# Fitting a nanobody to an acidic patch on a ribonucleotide reductase stimulatory protein

Glutamates are awkward to bind: their carboxylates give up water reluctantly, while their carbon stems offer only narrow strips of nonpolar surface. The target here, a ribonucleotide reductase stimulatory protein from Bacilli, presents a glutamate-rich helix among aromatic residues and polar loops. A binder must balance charge, hydrogen bonding and shape across this mixed surface.

Target sequence: MLVVYYSLTGNVKEFVSKLKYESLEINSTNPFKRIHRNYVLIAPTYEYEATEPMYEFIECNDIANFKGVIGSGEFNFNEDYIFTAKDISKRYNVPLLADFEKNGSANDVSKIIREIDIIATT

Starting nanobody: QVKLEESGGGLVQAGGSLRLSCAASGRTLSSFVVGWFRQTPGKERELVAAILRTGNMTHYADSVKGRFTISRDNAKSTVYLQMNSLKPEDTAVYYCAALDPTEDFDYWGPGTQVTVSS

Backbone model:
């Protein structure tokens, strides 16, 4: 399973380094990157404008390969916690697999590895 | 198959406006991600604007935000780039591209020159 991620402050990038999966960082200056394999997305939560590269990546790749989204929360939005990942999950009909705050805890790492392993075998 | 043709390029004074059109024949553009790219001599093509399939969401390069608007007219199988407040730095060949994620092919137009004089 490829872990695709977008990182604005470095928190998501640091979290992904703890997972030890093969990963791909979304390049905001080359939004039409094509891959030909199954992936999960780790999405930070920001204003729509700042998160556009994730939508561009999803739209330029086969939706059948998009297996799920993981949310990163960096602000207290109350009922809007991880709203970017929730929007992606609803818009593309993919499971919201997990969430974490900032660069994630050791428990978050263990949980997310289990969730990725489960989706990889289905 | 889809064939793309750009139009609306030309010479314009700084501060002026142009509207580029990308007309499709064959398939409609509603099933594609459609982008406008530009290229100046000695540089790689850069994305200027895109309109996505889902929700007609749009993306703009920082250098054109607030000045350029991408739109889609599905009835005419055409995508537009409205370019306002043009600067000499906007001088380039502008390309329309239609991207099909499931076919692993990109369709490109031949390009149209935009020249902005100071």
């Amino acid at each position: 399973m490829l872990v695709v991620y977008y990182s604005l402050t470095g928190n998501v990038k640091e979290f992904v380094s703890k997972l030890k999966y093969e990963s791909l960082e979304i390049n905001s200056t080359n939004p039409f990157k094509r891959i030909h394999r199954n992936y999960v997305l780790i999405a930070p939560t920001y204003e729509y404008e700042a998160t556009e590269p994730m939508y561009e990546f999803i739209e330029c790749n086969d939706i059948a390969n998009f297996k799920g989204v993981i949310g990163s929360g960096e602000f207290n939005f109350n009922e809007d916690y991880i709203f970017t990942a929730k929007d992606i999950s609803k818009r593309y009909n993919v499971p919201l697999l997990a969430d974490f705050e900032k660069n994630g805890s050791a428990n978050d790492v263990s949980k997310i590895i289990r969730e990725i392993d489960i989706i990889a075998t289905t | 198959q889809v064939k793309l043709e750009e139009s609306g390029g030309g010479l314009v004074q700084a501060g002026g406006s142009l509207r580029l059109s990308c007309a499709a024949s064959g398939r409609t553009l509603s099933s594609f991600v459609v982008g406008w790219f530009r290229q100046t001599p000695g540089k790689e093509r850069e994305l200027v604007a895109a309109i996505l399939r889902t929700g007609n969401m749009t993306h703009y390069a920082d250098s054109v935000k607030g000045r350029f608007t991408i739109s889609r007219d599905n009835a005419k199988s055409t995508v537009y780039l409205q370019m306002n407040s043009l600067k000499p730095e906007d001088t380039a060949v502008y390309y329309c591209a239609a991207l099909d994620p499931t076919e692993d092919f990109d369709y490109w137009g031949p390009g149209t020159q935009v020249t902005v004089s100071s």

All structures and binding effects described here are calculated, and none is measured. Residues are numbered sequentially along each chain, without an antibody numbering scheme. Substitutions are always in the nanobody, and each variant is built on and compared with the best design so far. The starting design has no reliable modelled position on the target, so its contacts are unknown.

## L52R/D100Q

The first variant puts a positive charge in CDR2 and removes a negative one from CDR3. Predicted affinity is lower, and the binding mode remains uncertain. Making the binder more positive is not enough here, despite the acidic site.

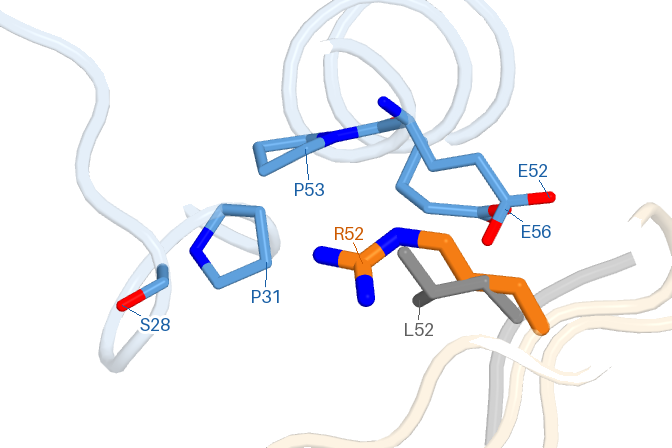
L52R near target P31, E52 and E56, with the old binder overlaid on the new pose and the old side chain gray, the new one orange and target residues blue. Each close-up shows one of several predicted models, with close polar atoms joined by dashes; a bond that most other predictions lack is treated as absent in the text.

## T102A

This substitution trims a CDR3 threonine to alanine, removing its hydroxyl. The calculation is essentially indifferent and still cannot place the nanobody reliably, so the starting design stays.

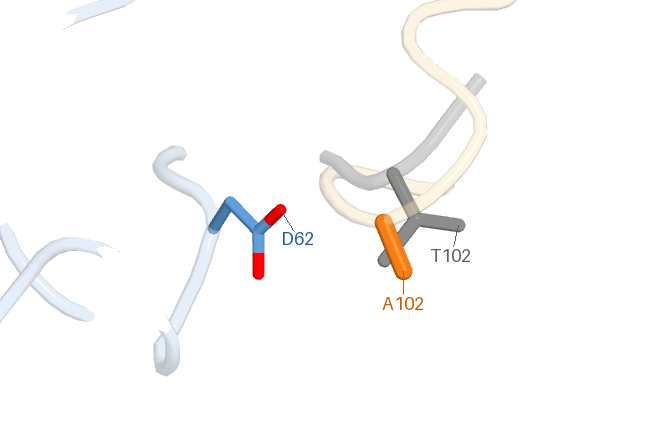
T102A beside target D62.

## L52A/D104Y

The CDR2 leucine shrinks to a methyl group while a CDR3 aspartate becomes aromatic. The pair is expected to hurt, though no dependable contacts are available to explain why.

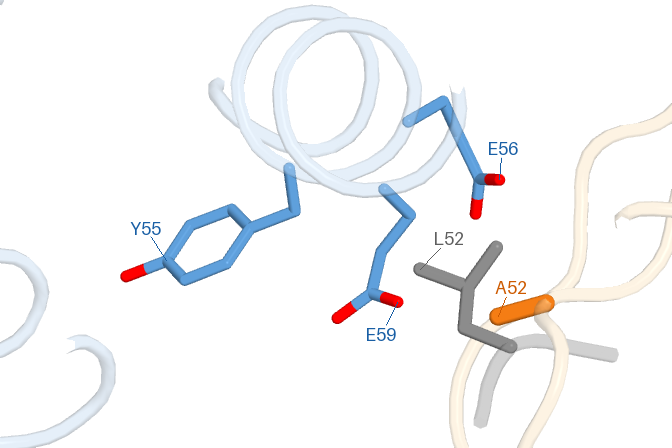
L52A with target Y55, E56 and E59.

## L52Q/L99V

Two leucines change, becoming polar in CDR2 and shorter in CDR3. This variant is disfavored by the calculation, and its placement is as uncertain as before.

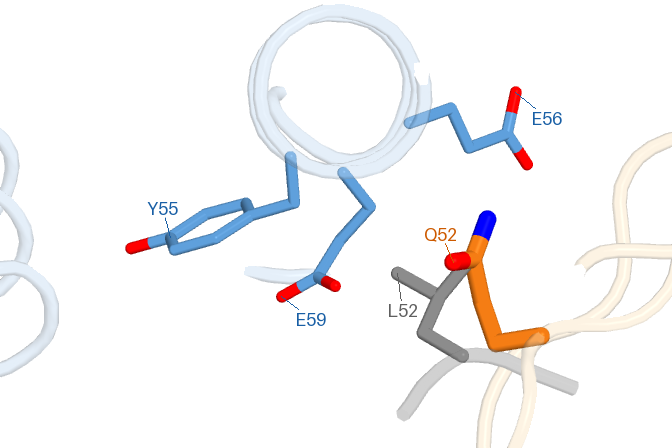
L52Q with target Y55, E56 and E59.

## T54Y/G55T

Two small neighbors in CDR2, neither with known contacts, give way to larger residues. Predicted affinity is far higher, and this becomes the best design so far.

A defined interface now appears. Both new residues form backbone hydrogen bonds with target E59, and binder T55 adds another through its side chain. Binder Y54 lies against target E59, I63 and Y92. The loop probably works by surrounding the glutamate with polar partners while covering nearby nonpolar surface, although the two substitutions cannot be credited separately.

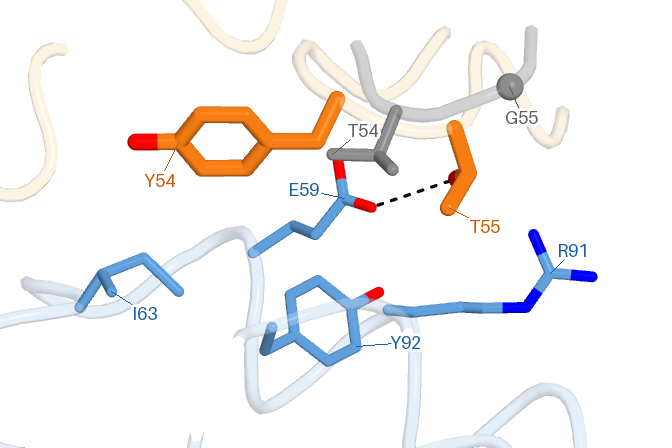
T54Y/G55T with target E59, I63, R91 and Y92.

## R53Y/M57I

Binder R53 hydrogen-bonds to target E59 and to the target backbone at E59 and N61, while binder M57 rests on target Y55. Replacing them with tyrosine and isoleucine is expected to help, and both substitutions are carried forward.

Binder Y53 keeps the backbone hydrogen bond to target E59 and leans against that residue. Binder I57 spreads across target Y48, E52 and Y55. Nearby, binder Y54 shifts from target I63 to R91. Broader packing may outweigh the lost arginine bonds and a lost salt bridge between binder D106 and target R34.

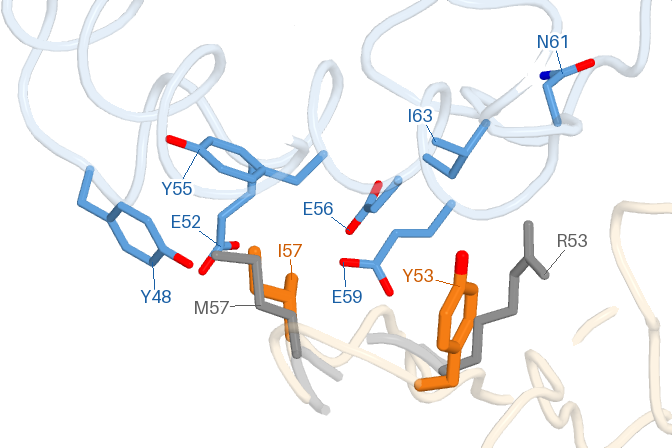
R53Y/M57I with target Y48, E52, Y55, E59 and N61.

## T58I/H59R

Binder T58 only grazes target E52 and E56, whereas binder H59 touches target F32 and E56 and hydrogen-bonds to the latter. With isoleucine and arginine in their places, predicted affinity is lower.

The arginine forms a salt bridge with target E56 but loses F32, and the isoleucine hardly reaches the target. Binder Y54 also lets go of target R91. The new ion pair may not repay those losses.

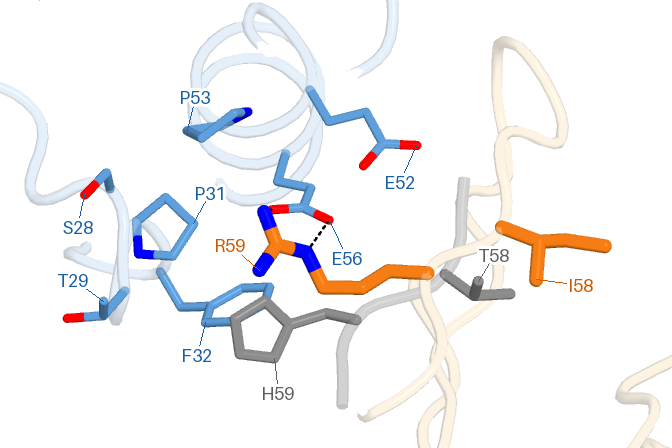
T58I/H59R with target F32, E52 and E56.

## I57L/T58Y

Binder I57, lying across target Y48, E52 and Y55, becomes its isomer leucine, and the peripheral T58 becomes tyrosine. The calculation strongly disfavors this variant and no longer settles on a binding mode. Altered branching or the added ring could be responsible.

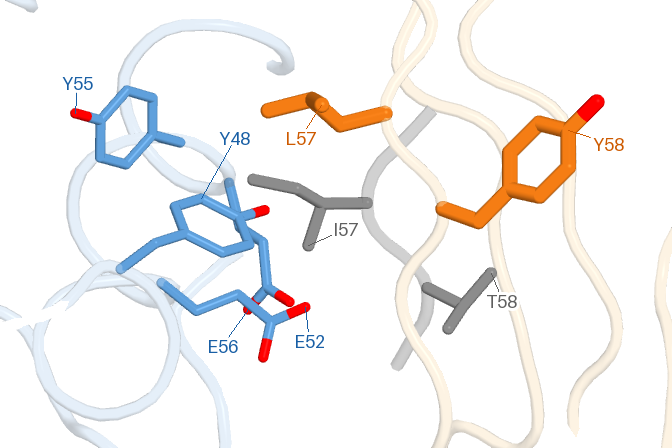
I57L/T58Y with target Y48, E52, Y55 and E56.

## Y54W/H59I

Binder Y54 touches target E59, R91 and Y92, and binder H59 touches target F32 and E56. Exchanging them for tryptophan and isoleucine leaves predicted affinity about level, and the variant is not kept.

The tryptophan preserves the hydrogen bonds to target E59 and the R91 backbone, and reaches I63. The isoleucine meets target E52 and E56 without the histidine's hydrogen bond. Gains and losses may cancel.

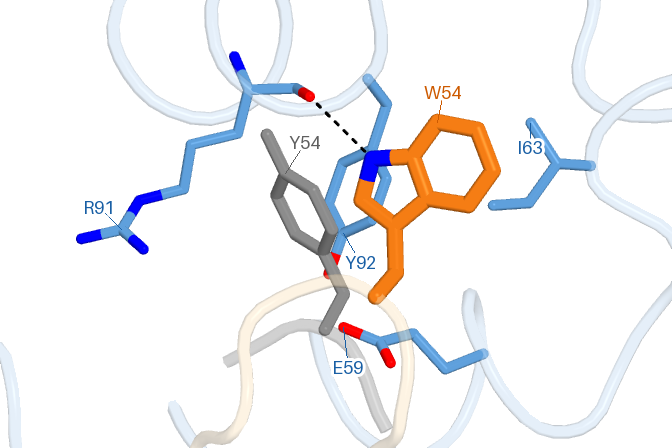
Y54W with target E59, I63, R91 and Y92.

## I57V/L99N

Valine shortens binder I57 where it meets target Y48, E52 and Y55. Asparagine replaces binder L99, which sits against target R34 and C60. Together they are expected to hurt badly, and the model can no longer position the nanobody reliably. Removing nonpolar surface from two loops at once is a plausible cause.

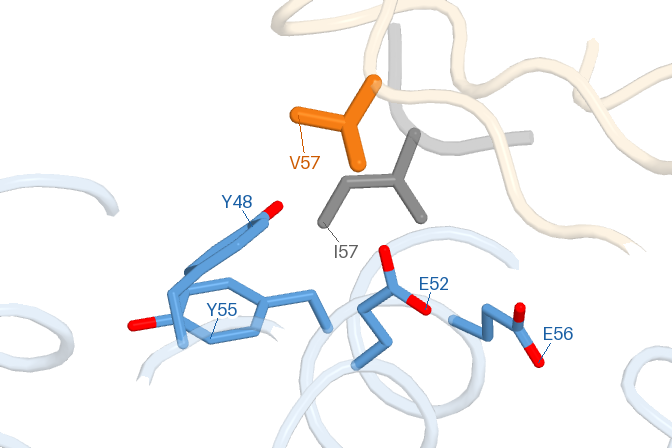
I57V with target Y48, E52, Y55 and E56.

## L52N/T102K

Binder L52 nestles against target Y55, E56 and E59, and binder T102 touches target D62. With asparagine and lysine there, predicted affinity is far lower.

No trustworthy arrangement remains. Lysine might seem a natural partner for the aspartate, but any benefit may be swamped by the loss of the leucine's central packing.

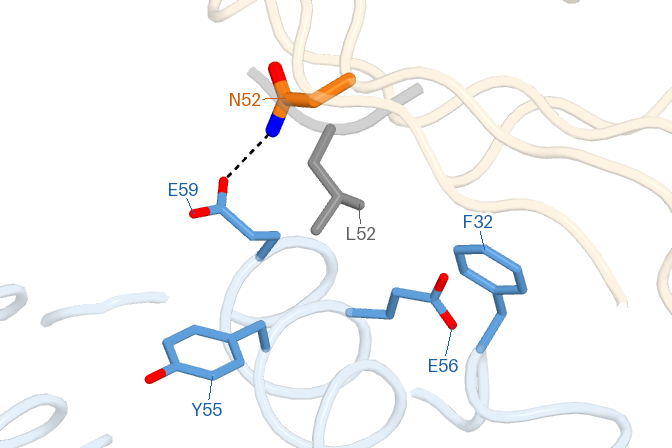
L52N with target F32, Y55, E56 and E59.

## I57H

Here binder I57 alone changes, placing a polar ring where it contacts target Y48, E52 and Y55. The substitution is disfavored by the calculation.

Histidine hydrogen-bonds to target Y48 and E56 but leaves Y55, and binder Y54 loses target R91. Covering the Y55 ring appears to be worth more than these extra hydrogen bonds, which must compete with water.

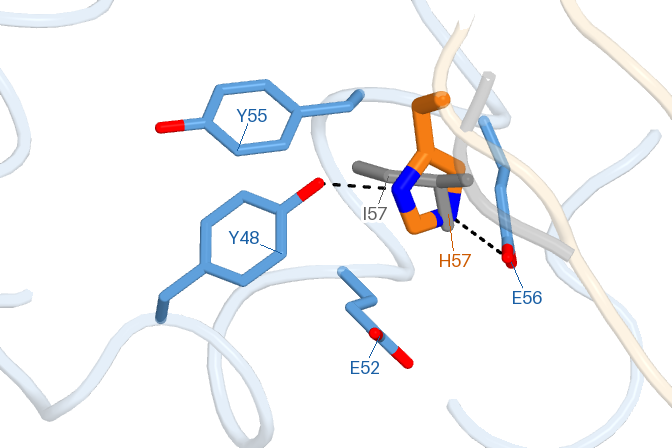
I57H with target Y48, E52, Y55 and E56.

## Y54I

Binder Y54 touches target E59, R91 and Y92 and hydrogen-bonds to the R91 backbone. Switching it to isoleucine is expected to help, making this the best design so far.

Isoleucine retains the backbone hydrogen bond to target E59 and the packing against E59 and Y92, while trading R91 for I63. Tryptophan also reached target I63, so that contact may not be the whole explanation. A compact, branched side chain may simply fit this spot better.

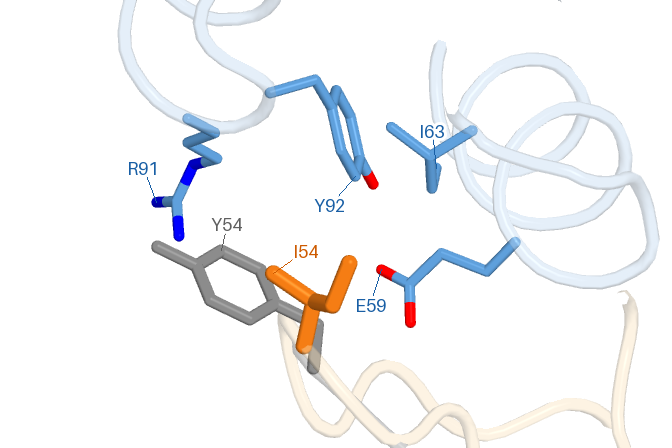
Y54I with target E59, I63, R91 and Y92.

## T58D/L99P

Binder T58, at the fringe of target E52 and E56, becomes aspartate. Binder L99, against target R34 and C60, becomes proline. The pair is expected to hurt.

Proline keeps both contacts and adds target F32, but binder L47 and A50 lose that ring, and binder I57 loses target E52. This rearrangement, or a new negative charge near two glutamates, could account for the result.

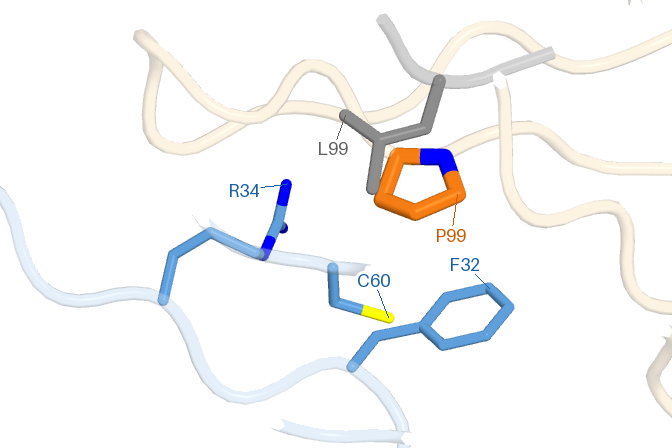
L99P with target F32, R34 and C60.

## L52M/E103R

Binder L52 contacts target Y55, E56 and E59, while binder E103 uses its backbone to hydrogen-bond to target R34. Methionine and arginine make little difference to predicted affinity and are not retained.

Methionine still covers both glutamates, though not target Y55. The bond to target R34 survives the charge reversal, as one made by the backbone can.

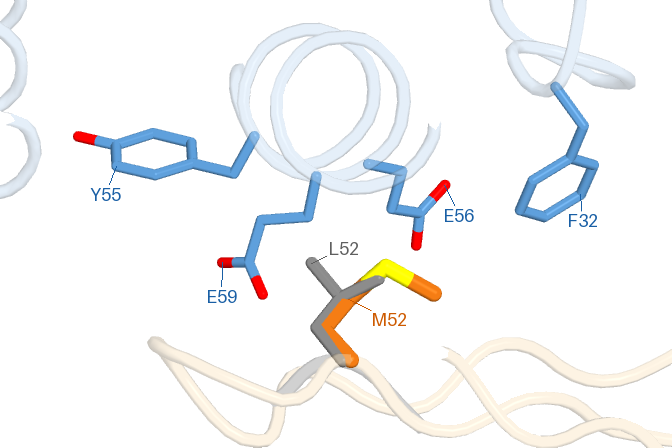
L52M with target F32, Y55, E56 and E59.

## Y53F/I57R

Binder Y53, which lies against and hydrogen-bonds to target E59, loses its hydroxyl. Binder I57, now touching target E52 and Y55, becomes arginine. Predicted affinity drops sharply.

The arginine keeps target Y55 and forms a salt bridge with E52, but approaches the positive target R91. The phenylalanine only brushes target E59, without the backbone hydrogen bond, and binder I54 loses target I63. Both repulsion and a loosened loop may contribute.

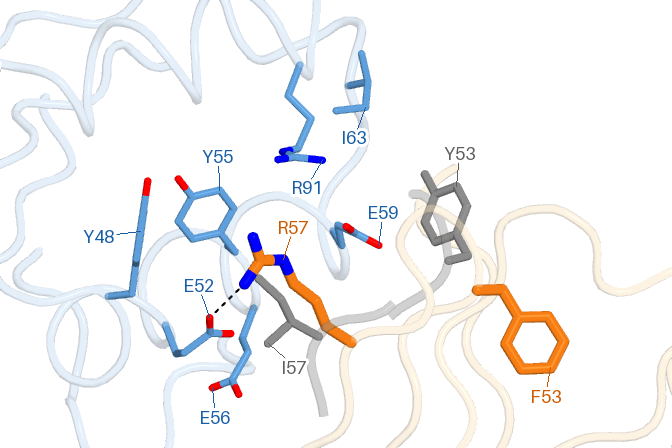
Y53F/I57R with target E52, Y55, E59, I63 and R91.

## V33G/P101Y

Binder V33 in CDR1 touches target E59. Binder P101 contacts target C60 and N61 and makes a backbone hydrogen bond with R34. The calculation disfavors changing them to glycine and tyrosine.

Glycine makes no lasting contact. Tyrosine hydrogen-bonds to target D62 but gives up R34 and C60, and binder L99 and T102 also lose contacts. Removing the proline may reshape CDR3, while glycine leaves target E59 less enclosed.

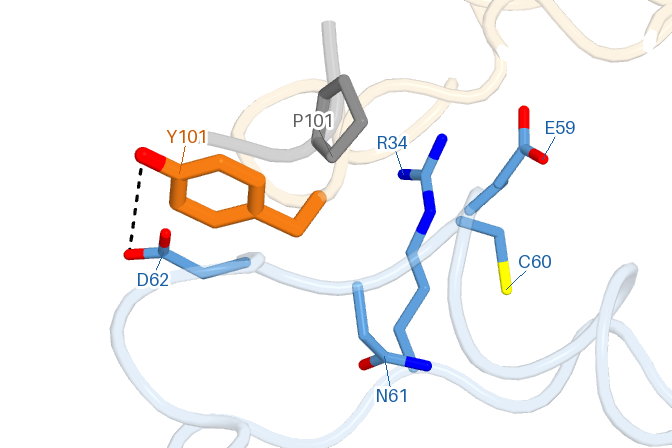
P101Y with target R34, C60, N61 and D62.

## The resulting design

The best design overall is the Y54I variant, which carries R53Y/T54I/G55T/M57I relative to the start, all in CDR2. Its predicted affinity is far higher than the starting design's, and its interface is modelled with confidence.

Final nanobody: QVKLEESGGGLVQAGGSLRLSCAASGRTLSSFVVGWFRQTPGKERELVAAILYITNITHYADSVKGRFTISRDNAKSTVYLQMNSLKPEDTAVYYCAALDPTEDFDYWGPGTQVTVSS

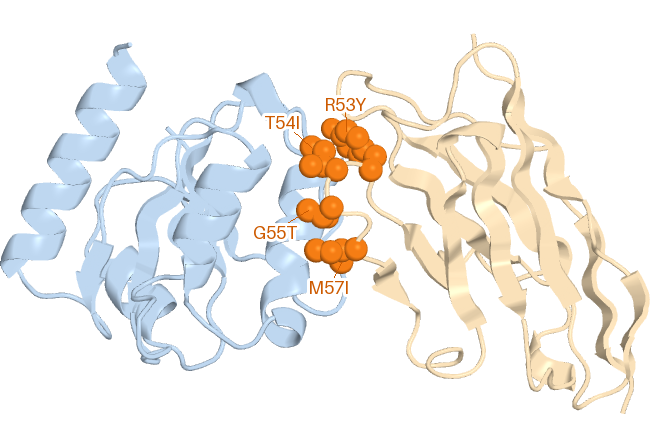
The final complex, with the target pale blue, the binder pale orange and the side chains that differ from the start as orange spheres.

## What this target wants from a binder

The predictions favor an interface centered on target E59. Binder Y53, I54 and T55 hydrogen-bond to it through their backbones, T55 adds its hydroxyl, and V33 and L52 help enclose it.

Around that center, they favor well-fitted nonpolar side chains: isoleucine at binder position 54 against target I63 and Y92, and isoleucine at 57 against target E52 and Y55. Binder position 52 appears to suit leucine or methionine, although it was only changed in pairs. Binder L47, A50 and H59 cover target F32, while L99, P101 and the E103 backbone hold CDR3 against the region of target R34 and C60.

The calculations argue against trading this packing for polar contacts, most directly with histidine at binder position 57. Paired substitutions also suggest avoiding small or polar residues at 52, replacements for L99, and arginine near target R91. Acidic as the site is, no variant that adds an arginine or lysine improves predicted affinity.